The target is a DUF3168 domain-containing protein from Alphaproteobacteria: MTDAALELQKAVFGALAANAALVSALGGRKLHDLAPVRTAYPYVTFGPASTHDWSTDTEEGDEHFFTINVWSSGKGRSEALQLMGLIETALAALPAAITPYVLVNLRRESREIRFDEDLAAYHGLMRFRAVTEPA

The starting binder is a nanobody (VHH): QVQLQESGGGLVQPGGSLRLSCAASGSISRINSMGWYRQTPGNQRELVATILKTGSTYYADSLKGRFTISRENAENTVYLQMNSLKPEDTAIYYCKYWIYDSLDRFYSYWGQGTQVTVSS

Computed backbone of the complex, before any changes:
Amino acid sequence: MTDAALELQKAVFGALAANAALVSALGGRKLHDLAPVRTAYPYVTFGPASTHDWSTDTEEGDEHFFTINVWSSGKGRSEALQLMGLIETALAALPAAITPYVLVNLRRESREIRFDEDLAAYHGLMRFRAVTEPA
Amino acid sequence: QVQLQESGGGLVQPGGSLRLSCAASGSISRINSMGWYRQTPGNQRELVATILKTGSTYYADSLKGRFTISRENAENTVYLQMNSLKPEDTAIYYCKYWIYDSLDRFYSYWGQGTQVTVSS
């Protein structure tokens, strides 16, 4: 994992954790890289991420793709949809300063929801694209 | 295609103020982020400030709160308010825009530069 990817991950976590509506809807700060065994629904996990060189002859930078997973045992899709909306709101507040990098783009590329039969839970999958440059 | 033009530079005494602006021509509805850089002879361009579409900002530590970046989204214009200017702020100032093209590809564009000179 590159230094830019680490600082971006910290900033993303911080933005989610700082959103009171999201934390309240989760019933706490249930934001995990790897969820503890028997973690109560709902909760959020950080999924796969990749970082790619976004440099040109005159510009330095990295392009990042990352995923955020919402897990919900609600009776339908509504809790997962609410949580994904709150995640988008929280990430809209992501700071441009992720020192020693600057964030120059953050966009949600996709979101989807499906029922996971093995877990008996709804899974909301969100994919994001970010671009950082050295400050 | 986007073309950028800075304005507002010039000669100013120490302690003075200047306001730089940068206007875009072309497809301005796709401008995402904007920023200011500066360059002195023999050195690389250094980042001064950026502003995201959300309004979130970044400033280089060397500014000590003397500069303010802002944007007017309706006119796709970025500003740099420069206060308490010092001789060390003398440089060519460039705006930079980050833009999605029609194929959803992310590119950046530089302005032509405007000279700021701070001398007693």

All structures and binding effects described here are predicted by computation, not measured in a laboratory. Numbering runs sequentially along each chain and follows no antibody scheme.

The site lies mostly on the target's strands. Its hydrophobic residues W54, V102, V104 and V131 sit alongside polar N105, acidic E59, E63 and E133, and basic R107 and R129. Helix residue A92 and the loop from L94 to A97 complete it. In the starting binder, CDR2 covers that loop and target V102, while CDR1 hydrogen-bonds to the V104 backbone. CDR3 supplies the aromatic rings of W98, Y100 and F106, and salt bridges from K96 and D104. This design is the first running best.

## Variant 1: position 54

Swapping T to I at position 54, in CDR2, is predicted to be damaging. Both side chains rest against target A92, and binder S56 gains a hydrogen bond to the target's L94 backbone, so the contacts do not explain the setback.

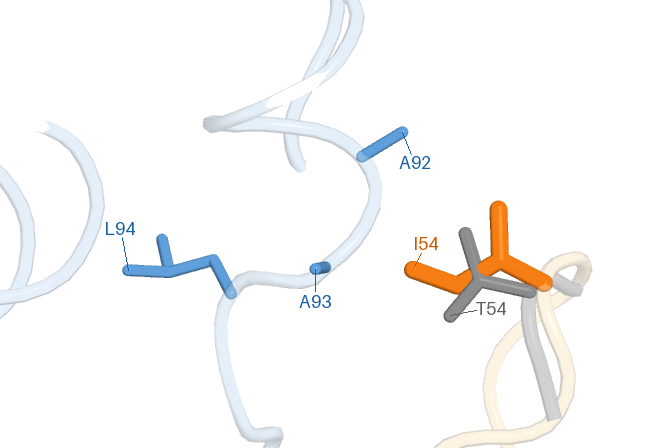
T to I at position 54 near target A92, A93 and L94, with the old side chain gray, the new one orange and target residues blue. Only one of the repeated predictions is pictured each time, with dashes for its possible hydrogen bonds; the text follows the consensus of the predictions, so the two can differ.

## Variant 2: position 106

In CDR3, F to I at position 106 is predicted to be damaging. Phenylalanine spans target W54, V104, N105 and V131, whereas the smaller isoleucine reaches only W54 and N105. Hydrogen bonds from binder S56 to target A96 and from binder Y100 to target R129 also disappear, and may share the blame.

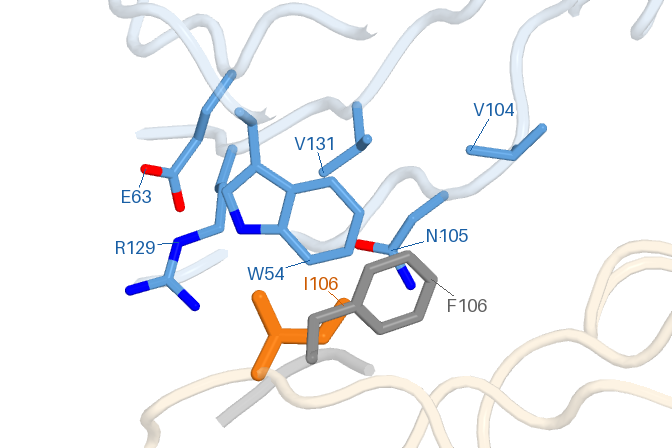
F to I at position 106, with target W54, V104, N105 and V131.

## Variant 3: position 31

The CDR1 swap I to Y at position 31 is predicted to be tolerated, with no clear change. Isoleucine makes no lasting contact, while tyrosine lies against target R107. Binder S56 gains a bond to the target's L94 backbone, but binder S33 loses its packing against V104, so the effects may cancel. The starting design remains the running best.

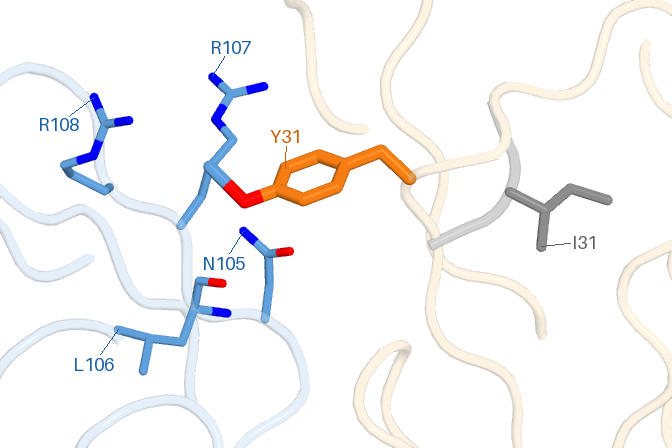
I to Y at position 31 near target N105 and R107, with the old binder laid onto the new pose.

## Variant 4: positions 32 and 106

Together, N to H at position 32 and F to M at position 106 are predicted to be severely damaging. In the running best, N32 of CDR1 grazes target V104 and N105, which F106 also covers. The variant cannot be placed reliably on the target, leaving its contacts unknown.

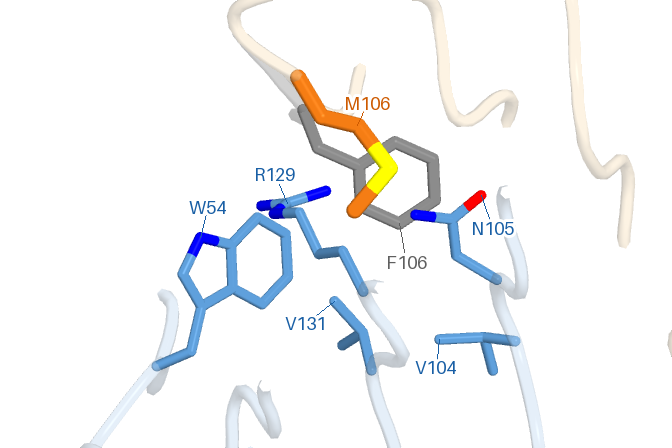
F to M at position 106, with target W54, V104 and V131.

## Variant 5: position 108

Changing S to M at position 108, in CDR3, is predicted to be damaging. Serine only brushes target E59, and methionine reaches target W54. No other contact is lost, so the cause is unclear, but an added hydrophobic contact evidently need not improve a design.

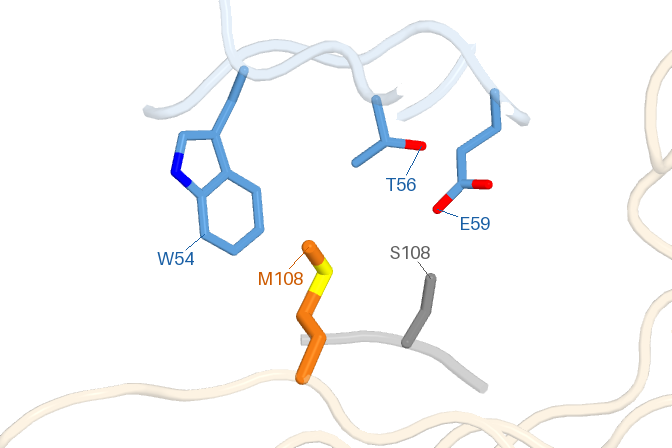
S to M at position 108, with target W54, T56 and E59.

## Variant 6: positions 32 and 54

Pairing N to Y at position 32 with T to F at position 54 is predicted to be highly damaging. No dependable binding mode emerges. The original side chains sit by target V104 and N105 and by A92, respectively, and either spot may lack room for a ring.

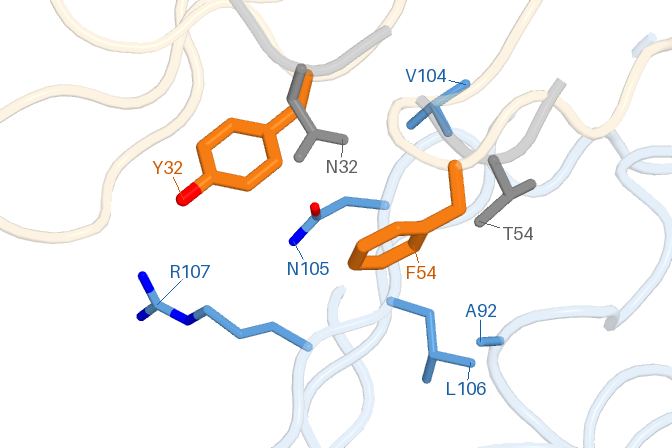
N to Y at position 32 and T to F at position 54, with target A92, V104 and N105.

## Variant 7: positions 31, 53, 56 and 106

This variant combines I to Y at position 31, K to S at position 53, S to G at position 56 and F to I at position 106, and is predicted to be advantageous. It becomes the running best, carrying all four swaps forward.

Binder Y31 leans on target R107 and hydrogen-bonds through its backbone to N105. In CDR2, position 53 still has no stable contact, and G56 gives up serine's bond to the target's A96 backbone. Binder I106 meets target W54, N105 and V131, but not V104.

Elsewhere, target N105 gains a hydrogen bond from binder S33 and packing from L52, and binder T54 bonds to the target's A92 backbone. These gains may outweigh lost contacts with target V104, A135 and R129. Alone, the swap at 31 is neutral and the one at 106 damaging, so the benefit seems to need the CDR2 swaps or the combination.

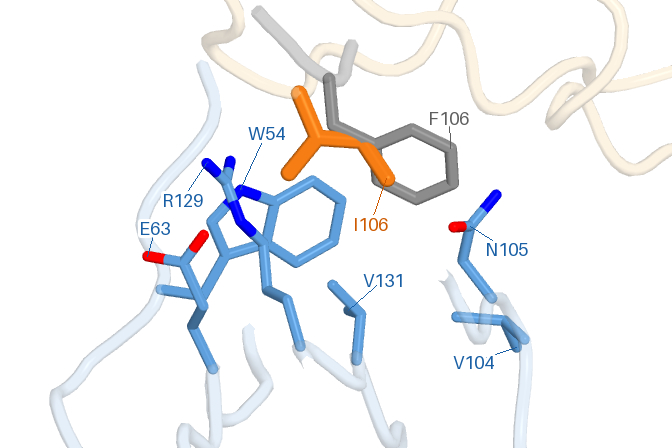
F to I at position 106, with target W54, N105 and V131.

## Variant 8: positions 31, 57, 58 and 108

As a set, Y to I at position 31, T to F at position 57, Y to F at position 58 and S to I at position 108 are predicted to be severely damaging. Beforehand, binder Y31 touches target R107, T57 pairs backbone to backbone with target A96, and Y58 covers A96, A97, V102 and A135. Disturbing this hold on the loop is a plausible cause, but the new complex is too uncertain to tell.

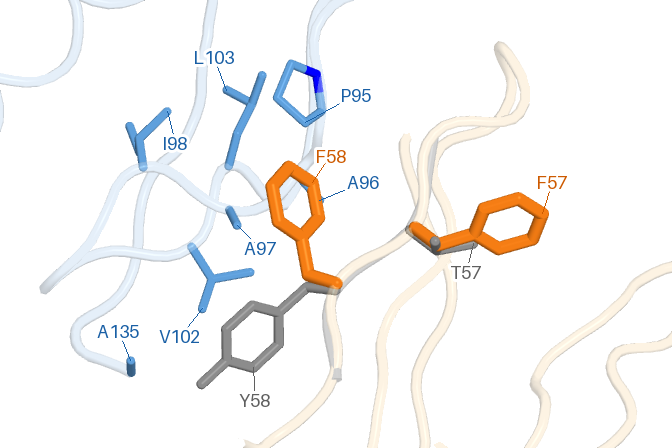
Y to F at position 58 and T to F at position 57 near target A96, A97 and V102, with the variant laid onto the earlier design's pose.

## Variant 9: positions 56 and 58

Two CDR2 swaps, G to D at position 56 and Y to G at position 58, are predicted to be strongly damaging. Glycine removes the ring that covers the target's loop and V102, and aspartate brings charge near target L94 and A96. Either could explain why the binder finds no convincing placement.

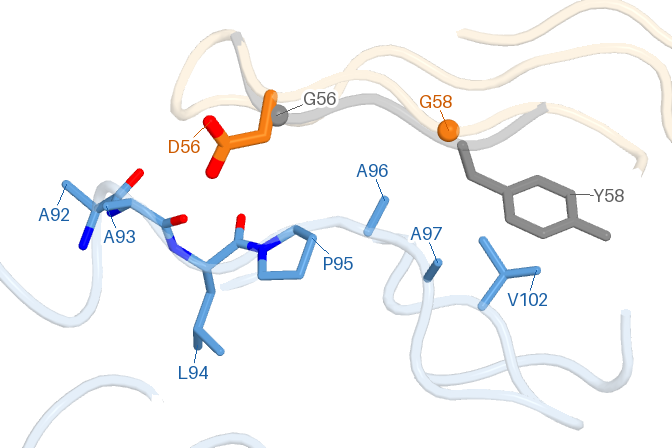
Y to G at position 58 and G to D at position 56 near target L94, A96 and V102, with the variant laid onto the earlier design's pose.

## Variant 10: positions 52 and 106

Combining L to I at position 52 with I to T at position 106 is predicted to be very damaging. Binder L52 nestles among target A96, L103, V104 and N105, and I106 lies against W54 and V131. Earlier branching at 52 or a smaller, polar residue at 106 could spoil that fit, though there is no trustworthy structure to check.

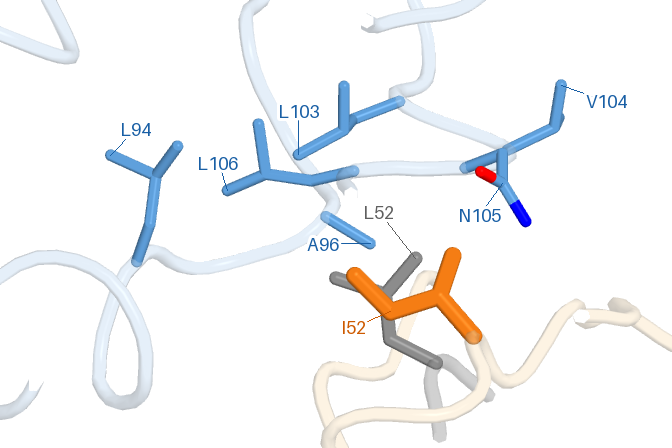
L to I at position 52, with target A96, L103, V104 and N105.

## Variant 11: positions 98, 100, 106 and 108

In CDR3, W to I at position 98, Y to D at position 100, I to W at position 106 and S to I at position 108 are jointly predicted to be severely damaging. In the running best, W98 covers target W54 and V104 and hydrogen-bonds to E133, while Y100 lies across N105, R107 and R129. Losing both rings probably matters, but the variant's placement is unresolved and no swap is isolated.

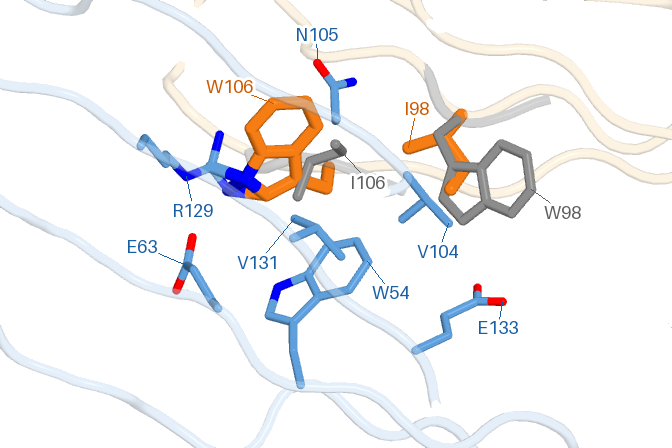
I to W at position 106 and W to I at position 98, with target W54, V104, V131 and E133.

## Variant 12: position 33

The swap S to A at position 33, in CDR1, is predicted to be damaging. Serine hydrogen-bonds to the target's V104 backbone and to N105, whereas alanine merely rests on V104. Packing shifts elsewhere too, but the missing hydroxyl is the simplest explanation.

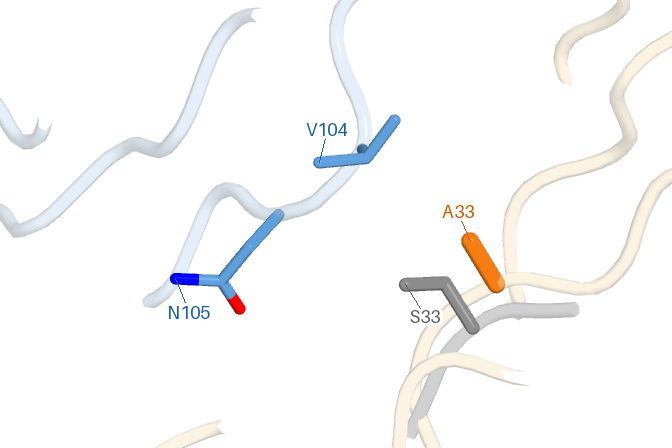
S to A at position 33, with target V104 and N105.

## Variant 13: position 32

Next door, N to V at position 32 is predicted to be damaging. Valine presses against target V104 and N105, where asparagine only skims N105. However, binder Y31 loses its contacts with target N105 and R107, and S33 its bond to N105. The cost to these neighbours seems to exceed the gains, which include hydrogen bonds to target R107 and E59.

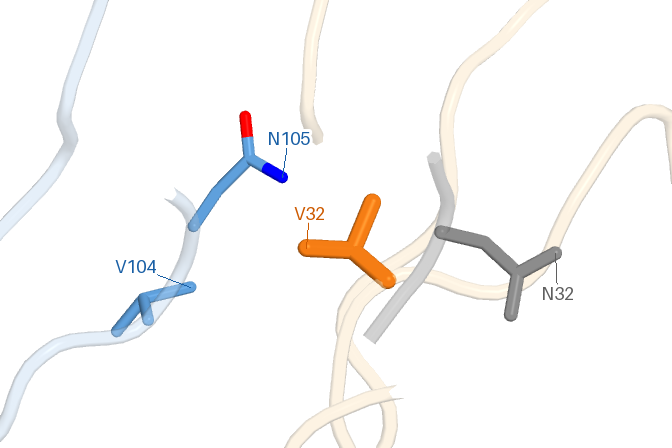
N to V at position 32, with target V104 and N105.

## Variant 14: position 33

On its own, S to F at position 33 is predicted to be severely damaging. The binder no longer settles into a credible complex. Phenylalanine, like alanine, lacks the hydroxyl, and its greater cost suggests that it also crowds the target strand at V104.

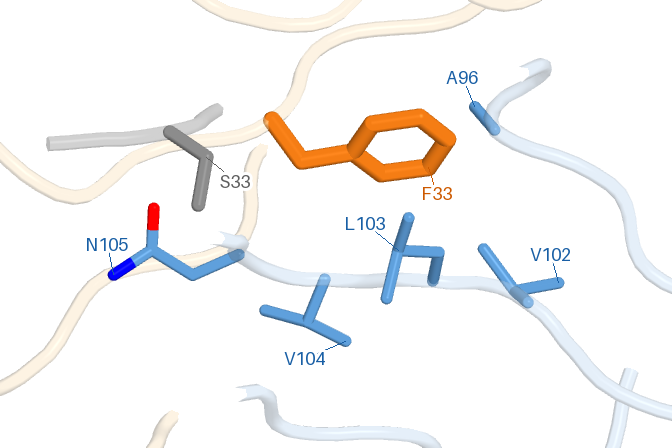
S to F at position 33, with target V102, L103, V104 and N105.

## Variant 15: position 107

Changing Y to E at position 107, in CDR3, is predicted to be damaging. Tyrosine lightly touches target W54, and glutamate has no consistent partner. The effect may be indirect, since binder W98 loses contact with target W54, and binder S33 and L52 lose theirs with N105.

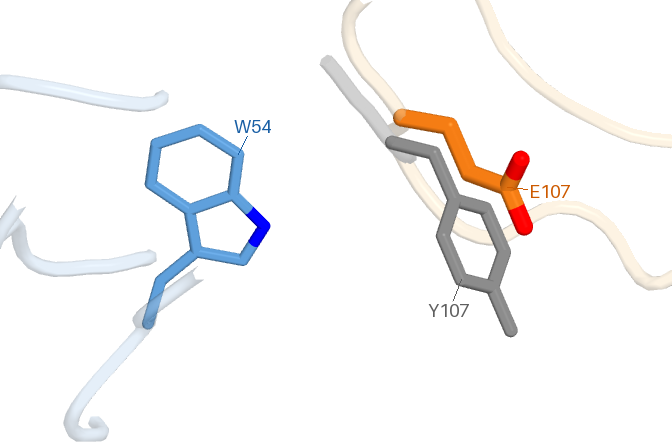
Y to E at position 107, with target W54.

## Variant 16: positions 29 and 107

Together, S to D at position 29 and Y to R at position 107 are predicted to be advantageous, and both enter the running best. Position 29, in CDR1, has no stable contact before or after, and the new arginine grazes target W54 as tyrosine does. The visible gain is a salt bridge from binder D104 to target R129, perhaps through a shift in CDR3. Neither swap can take sole credit.

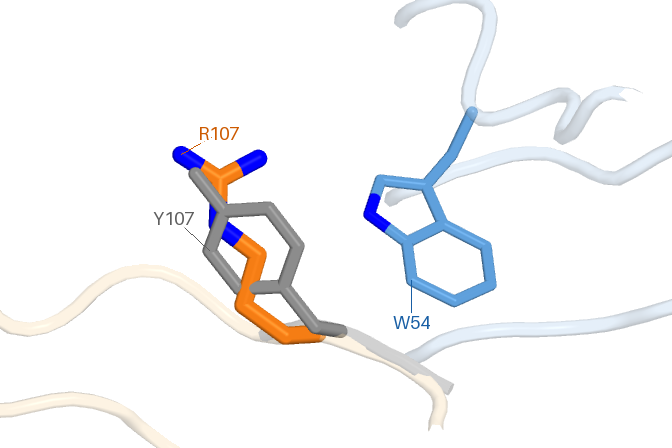
Y to R at position 107, with target W54.

## Variant 17: positions 33, 50, 54 and 58

The combination of S to Y at position 33, T to K at position 50, T to N at position 54 and Y to L at position 58 is predicted to be highly damaging. Its contacts cannot be established. A ring at 33 might suffice, as in variant 14, but the set also puts charge beside target V102, alters the partner of A92 and removes the ring over A96 and A97.

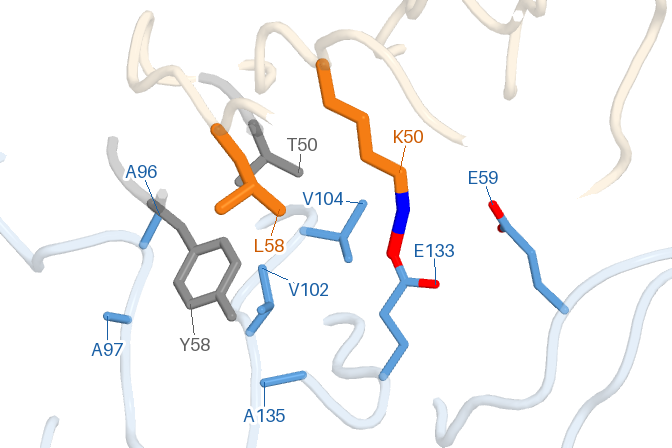
Y to L at position 58 and T to K at position 50, with target A96, A97, V102 and A135.

## Variant 18: position 99

In CDR3, I to G at position 99 is predicted to be advantageous, giving a new running best. Isoleucine has no regular target contact, and glycine only brushes N105. Binder D29, however, now hydrogen-bonds to target N105 and forms a salt bridge with target R107. Removing bulk may let CDR1 settle closer. Binder S33 trades its N105 bond for packing on V104, while framework residues Y37 and L47 lose contacts with target E133 and V102, respectively.

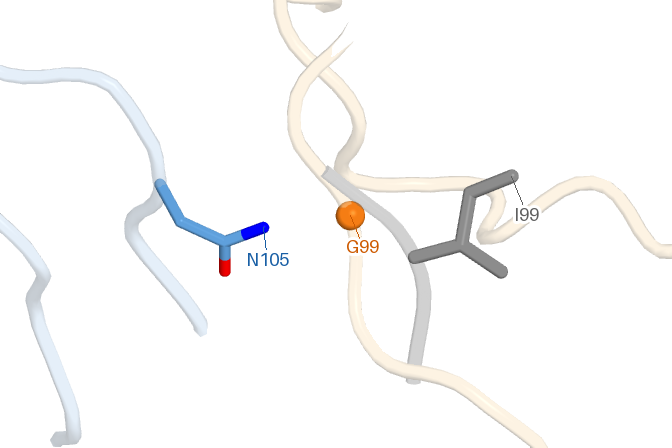
I to G at position 99, with target N105.

## What this target wants

Variant 18 is the overall best, predicted to be far better than the start. It carries D29, Y31, S53, G56, G99, I106 and R107.

Its sequence is: QVQLQESGGGLVQPGGSLRLSCAASGSIDRYNSMGWYRQTPGNQRELVATILSTGGTYYADSLKGRFTISRENAENTVYLQMNSLKPEDTAIYYCKYWGYDSLDRIRSYWGQGTQVTVSS

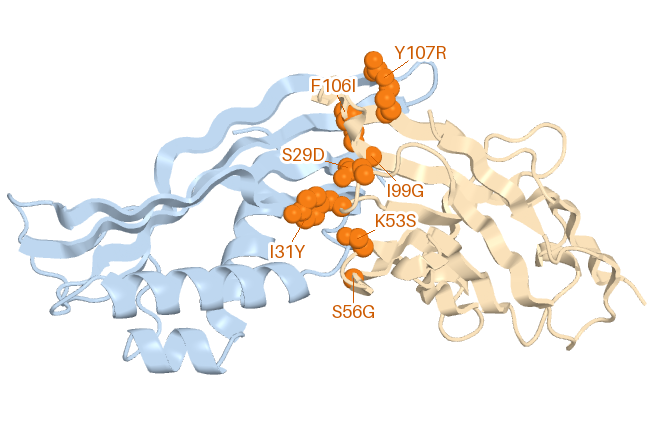
The whole final complex, with the target pale blue, the binder pale orange and side chains that differ from the start as orange spheres.

The predictions favor hydrophobic cover combined with well-placed polar groups. In CDR2, that means keeping leucine at 52 and tyrosine at 58 over the target's loop and adjoining strand, with threonine at 54 beside A92. In CDR3, W98 and Y100 offer rings that also hydrogen-bond, to target E133 and E63, and a hydrophobic residue at 106 covers W54 and V131. Support for positions 52, 58, 98 and 100 comes only from contacts and combined swaps.

Around this core, the favored design matches charges: binder D29 with target R107, D104 with R129, and K96 with E59 and E133. It keeps a small hydroxyl side chain at 33 for the target's V104 backbone, with tyrosine at 31, asparagine at 32 and glycine at 99.

The predictions disfavor bulk at 33, glutamate at binder position 107, and sets of swaps that strip the rings from 58, 98 or 100. They also give no reward for simply making positions 32, 54 or 108 more hydrophobic, even where that adds a contact.